The binder covered a largely hydrophobic stretch of a PAS domain-containing protein from Alphaproteobacteria: a helical face rich in leucine and phenylalanine, the loops at either end, and a neighboring patch where a second helix met several strands. The binder was a helical miniprotein of 66 residues. All structures and binding outcomes described here came from computational prediction, and none was measured.

Target sequence: MGTVALGPLGARLLSSFVSELAPRRIDTASPVSLLDAPENADAIALHDYWQSKRGERPMPDRRDIVPSELVRMLPSVAIIEVIDGGRDFRFRLFGSELATWMGCDRTGQRFSEMQPAPNVDLTPEQVQKRWVDVASGALAAARPIFPKAPVLTSGAVLTMHAVIMPLTAGGSEIEQLFGGAFVTSTPDGN

Starting binder sequence: SILLMKTMQFIAFLEGRGDNMSDAQREFLANSIALRDAILAGDENATEYYKFRLRQIAKRVEAEEN

At the outset, the binder's first helix laid F10 and F13 against the target's helical face, with F28 from its second helix alongside. Its third helix ran from target L6 past L21 to W101 and the strands. Each step introduced one or two mutations into the current lead, the best design so far, and was judged against it. Mutations always refer to the binder.

The first step was Y49->T + Q56->R, both in the third helix. Y49 had rested on target V183, T184 and S185, while Q56 had touched E97 and hydrogen-bonded to T100. The ranking hardly moved, and neither mutation was kept. Neither new side chain held a steady contact, although binder K51 gained a hydrogen bond to the backbone of target A22. The original contacts were apparently dispensable here, or their loss was offset.

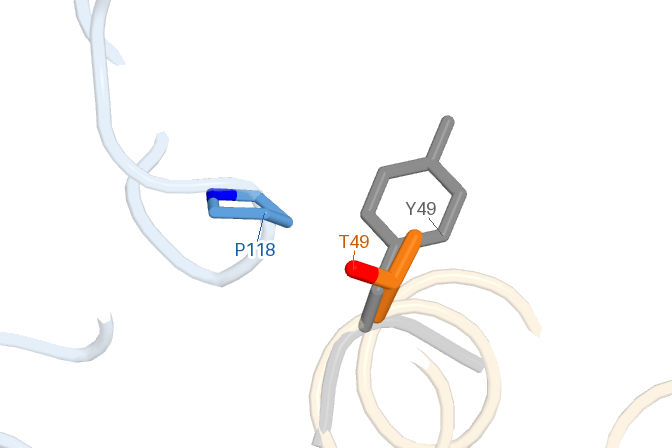
Y49->T near target P118, with the old binder laid onto the new pose; in close-ups the old side chain is gray, the new one orange and target residues blue. Dashes in these pictures mark polar contacts in a single prediction; the text goes by what most predictions agree on, which may be fewer bonds.

Next came K6->E + F52->P. In the first helix, K6 had a hydrogen bond to target S16, contact with F17 and a salt bridge to E20; in the third, F52 lay against E97, T100 and W101. The predicted effect was neutral, so the starting design remained the current lead. E6 preserved the hydrogen bond but not the salt bridge, and P52 touched only W101. Proline usually strains a helix, and the contacts did not explain why the pair was tolerated.

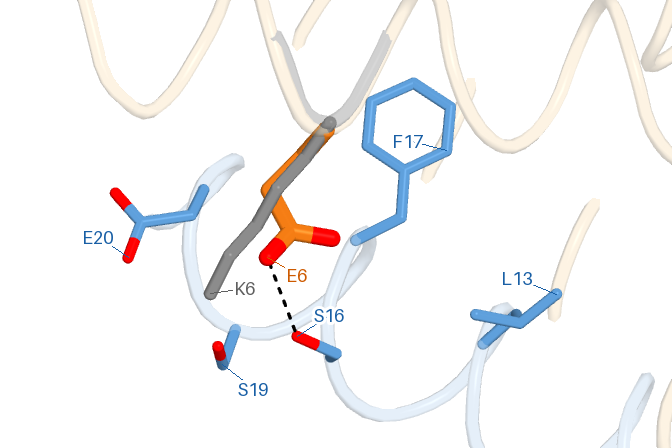
K6->E beside target L13, S16, F17, S19 and E20.

F52->Y added a hydroxyl to the ring that sat against target E97, T100 and W101. Predicted affinity rose, and this variant became the current lead. Y52 stayed on E97 and W101, reached V183 and hydrogen-bonded to its backbone, while binder E44 formed a salt bridge with target R24. Anchoring the ring to a strand may have helped, as may the adjustments around it.

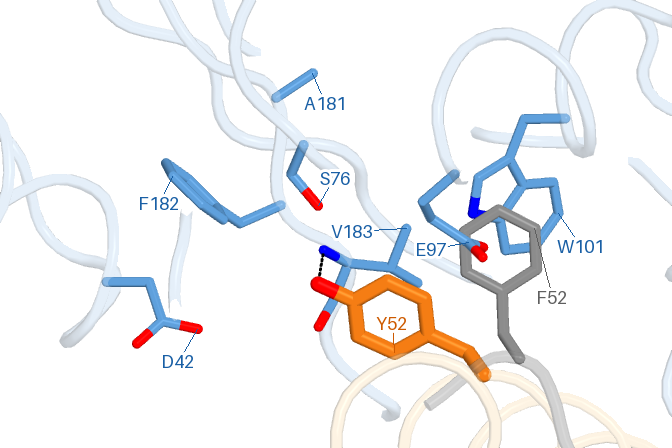
F52->Y among target residues including E97, W101 and V183.

The following step combined K6->E + K51->N. K6 still held target S16, F17 and E20, and K51, in the third helix, touched L21 and bonded to the backbone of A22. The pair was predicted to destabilize the complex severely and was discarded. No reliable binding pose emerged, so there were no new contacts to interpret, and neither mutation could be blamed individually.

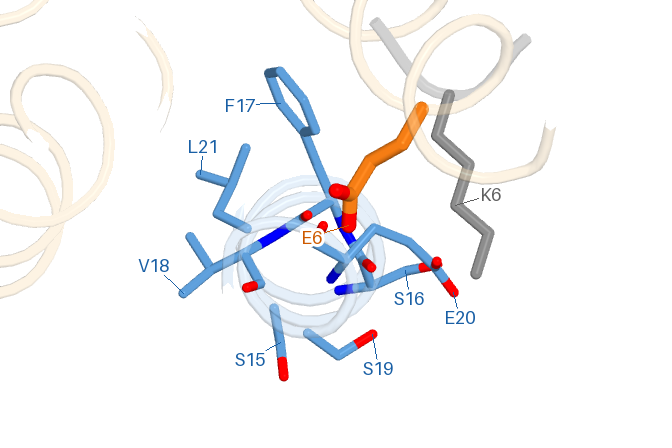
K6->E near target S16, F17 and E20, with the variant laid onto the earlier design's pose.

R53->M replaced a third-helix arginine that had no stable contact with the target. The design ranked lower and was set aside. M53 found no partner either, while binder Y52 lost touch with target E97 and V183, and binder E48 traded contact with A156 for a hydrogen bond to the backbone of R24. The cost seemed indirect, arising from how the neighbors sat in this design.

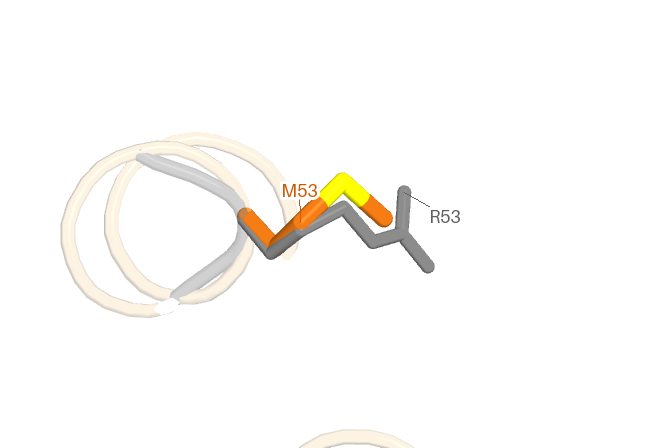
R53->M, with the old binder laid onto the new pose and no target residue close enough to draw.

L54->F + E64->D altered the third helix where L54 nestled against target F17 and L21 and where E64 touched T3. Predicted affinity fell sharply, and both were dropped. The binder could no longer be placed with confidence. A rigid ring might have crowded the space that leucine filled, but the shortened acid could also have contributed.

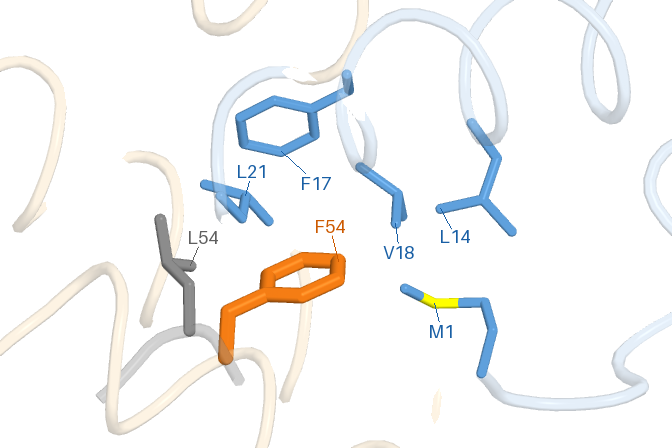
L54->F with target M1, L14, F17, V18 and L21.

In F10->Y + E64->A, the first mutation affected a ring seated on target L13, L14 and F17, and the second the glutamate beside T3. The predicted effect was negative, leaving the current lead in place. Y10 retained its neighbors and hydrogen-bonded to the backbone of target G10, whereas A64 had no lasting contact. The pose shifted, and binder E44, N45 and E48 lost interactions with target R24, V157 and A156. Accommodating a hydroxyl on a greasy face may have displaced the binder, though its role was not isolated.

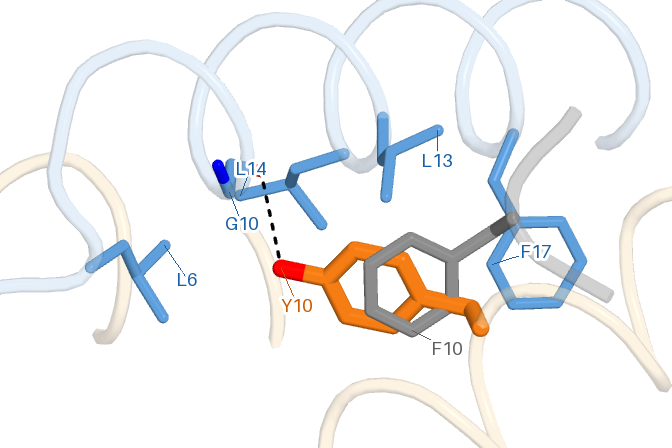
F10->Y against target L6, G10, L13, L14 and F17.

K6->P changed the lysine that engaged target S16, F17 and E20. This variant ranked far lower and was rejected. It yielded no trustworthy pose. Proline lacks the backbone NH that a helix needs and cannot hydrogen-bond to S16 through its side chain, so it plausibly disrupted this part of the first helix.

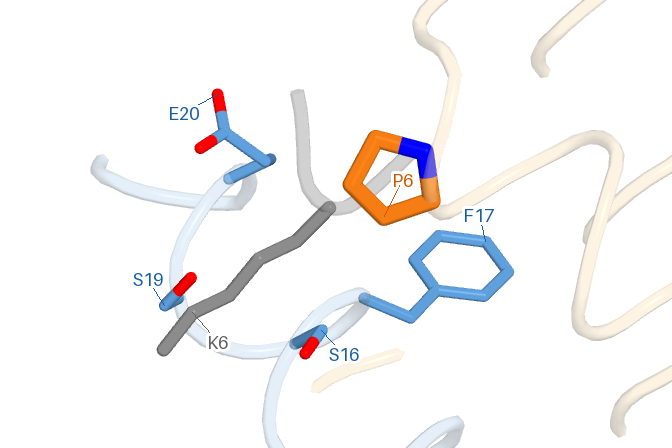
K6->P beside target S16, F17, S19 and E20.

Y52->I exchanged the tyrosine, which touched target E97 and W101 and bonded to the V183 backbone, for a branched aliphatic residue. The mutation was predicted to stabilize the complex and was carried forward. I52 itself contacted only W101, but binder E48 now hydrogen-bonded to target T153, and binder N45 reached S185. The smaller side chain may have let the helix settle differently against the strands. Tyrosine's hydrogen bond was evidently not essential.

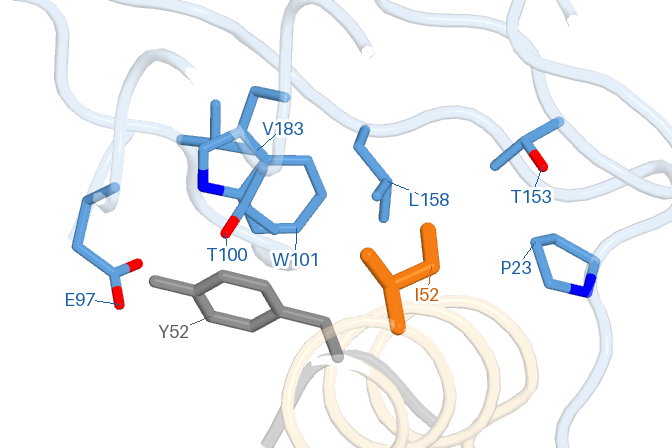
Y52->I among target residues including W101, T153, L158 and V183.

K6->E was then tested alone, reversing the charge that paired with target E20 beside S16 and F17. Predicted affinity was essentially unchanged, and the lysine stayed. E6 still hydrogen-bonded to S16 and lay against F17 and E20. This suggested that the salt bridge mattered little, provided the residue suited a helix and maintained the other contacts.

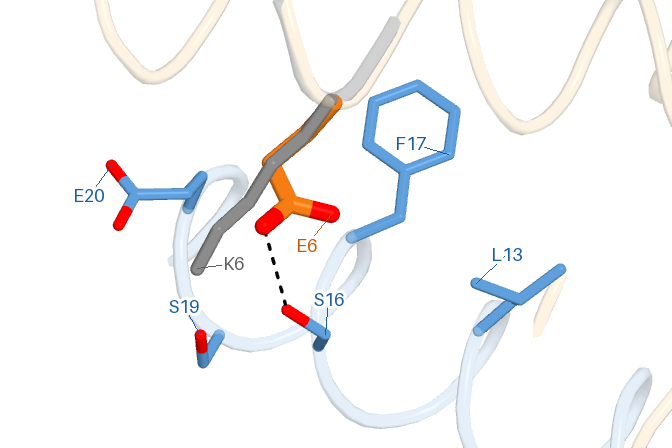
K6->E with target L13, S16, F17, S19 and E20.

F10->M + E62->M put methionines in place of the ring on target L13, L14 and F17 and a third-helix glutamate that touched L14. The result ranked below the current lead and was not retained. M10 met the same residues as before, and M62 extended to V18, but binder Q9 left target L13 and binder E48 lost its hydrogen bonds to T153 and S154. A flexible chain may have filled the site less well than phenylalanine, although either mutation could have been responsible.

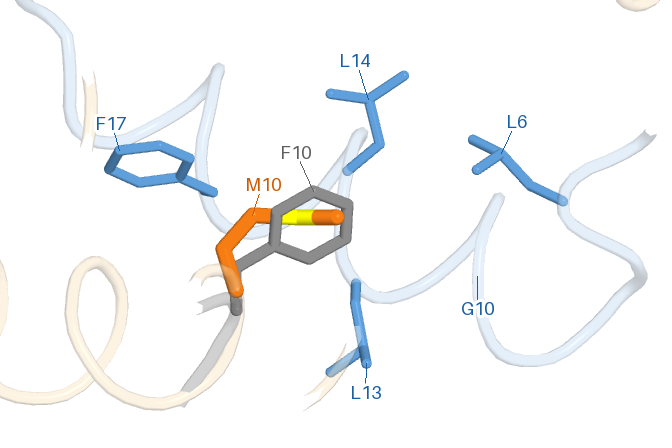
F10->M against target L6, G10, L13, L14 and F17.

A58->F enlarged a third-helix residue that had only grazed target L14 and V18. Predicted affinity fell, so alanine remained. The ring did pack against both residues, but binder V61 came away from target L6, and binder E48 lost its bonds to T153 and S154. The added bulk probably nudged the helix, gaining local contact at the expense of both ends.

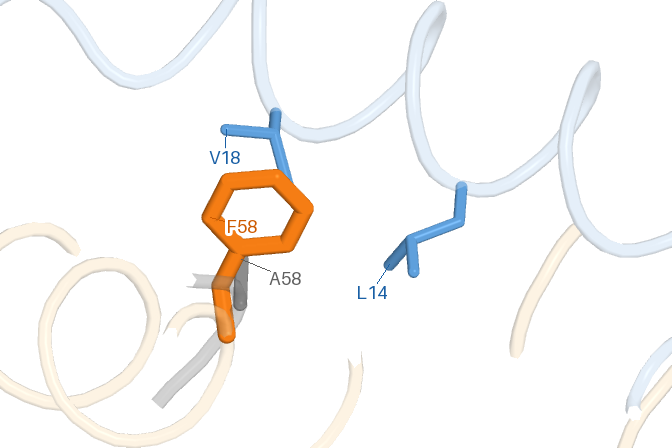
A58->F facing target L14 and V18.

K51->N + R53->M followed. In the current lead, K51 touched target L21, and R53 by now formed a salt bridge with E97. The predicted effect was positive, and both mutations were adopted. N51 stayed on L21 and hydrogen-bonded to R24 and the A22 backbone, while M53 packed against E97 and W101. Removing a positive charge near target R24 and offering W101 a nonpolar neighbor were both plausible benefits. Each mutation had appeared in a lower-ranked design when position 52 held tyrosine, so their value seemed to depend on their surroundings, including each other.

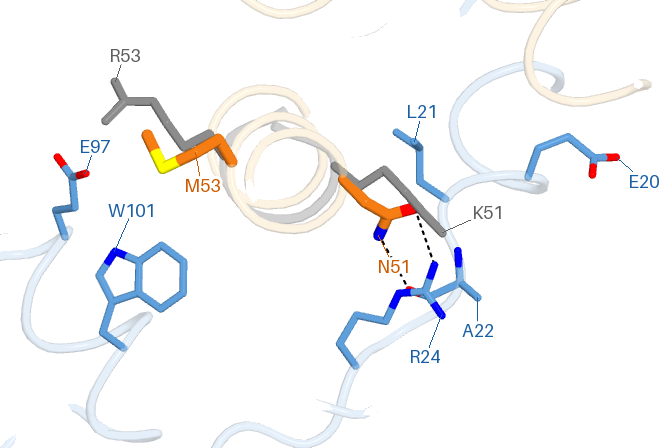
K51->N + R53->M with target E20, L21, A22, R24, E97 and W101.

F13->W + E62->I changed a first-helix ring lying on target L9, G10 and L13, along with the glutamate that now only brushed L14 and V18. The pair was predicted to destabilize the complex and went no further. W13 kept G10 and L13 but touched L6 instead of L9, and I62 rested on L14. The larger ring may have fitted the shallow surface over G10 less well, but the two effects could not be separated.

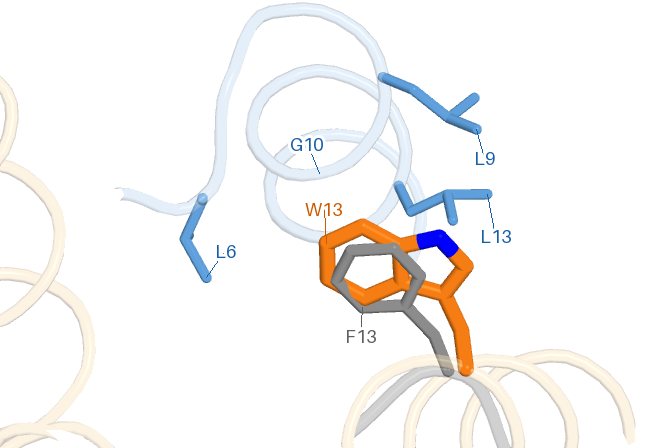
F13->W over target L6, L9, G10 and L13.

N20->T + N51->W involved a loop residue in marginal contact with target V4 and the asparagine that engaged L21, A22 and R24. The design ranked higher and became the current lead. T20 remained peripheral. W51 spread across L21, A22 and R24 while preserving a hydrogen bond to the A22 backbone, and binder L3 gained contact with target L21. Tryptophan offers both a broad face and an NH donor, which would suit this loop, though it was never tested without T20.

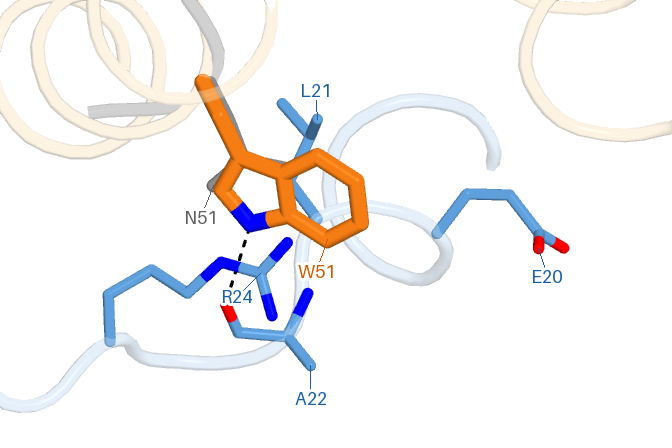
N51->W beside target E20, L21, A22 and R24.

E62->Y replaced the glutamate at the fringe of target L14. The ranking stayed about level, and the mutation was not adopted. Y62 packed on L14, but as with methionine and isoleucine here, extra contact brought no evident predicted gain.

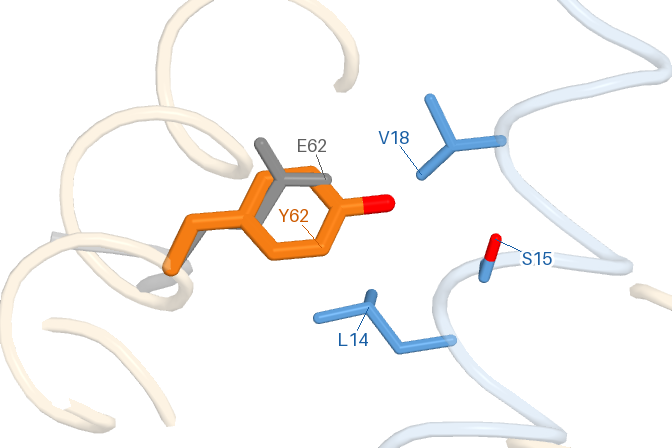
E62->Y near target L14, S15 and V18.

The best design overall carried N20->T + K51->W + F52->I + R53->M. It ranked far above the start and had a confidently predicted interface.

Final binder sequence: SILLMKTMQFIAFLEGRGDTMSDAQREFLANSIALRDAILAGDENATEYYWIMLRQIAKRVEAEEN

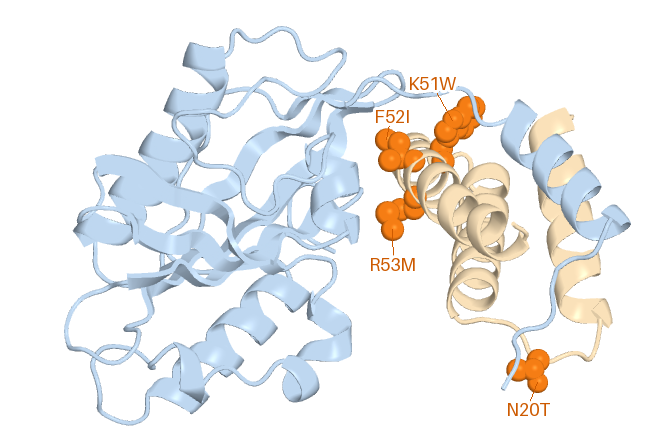
The final complex, with the target pale blue, the binder pale orange and side chains that differ from the start as orange spheres.

Taken together, the predictions favored a hydrophobic core over target L6, L13, L14 and F17, supplied chiefly by binder F10, F13, F28 and V61, with L54 on target L21. Phenylalanine at 10 and 13 and leucine at 54 were best left alone, although their replacements were tested only in pairs. The improved designs reworked the third helix, ending with a broad aromatic hydrogen-bond donor at 51 for the target's L21 to R24 loop, and aliphatic side chains at 52 and 53 against W101, with methionine favored only alongside the changes at 51 and 52. Binder E48 provided a polar anchor to target R24 and T153. Position 6 accepted either charge in the design where this was isolated, with the hydrogen bond to target S16 intact. The predictions argued against proline at 6 and a bulky ring at 58, and gave no reason to make position 62 more hydrophobic.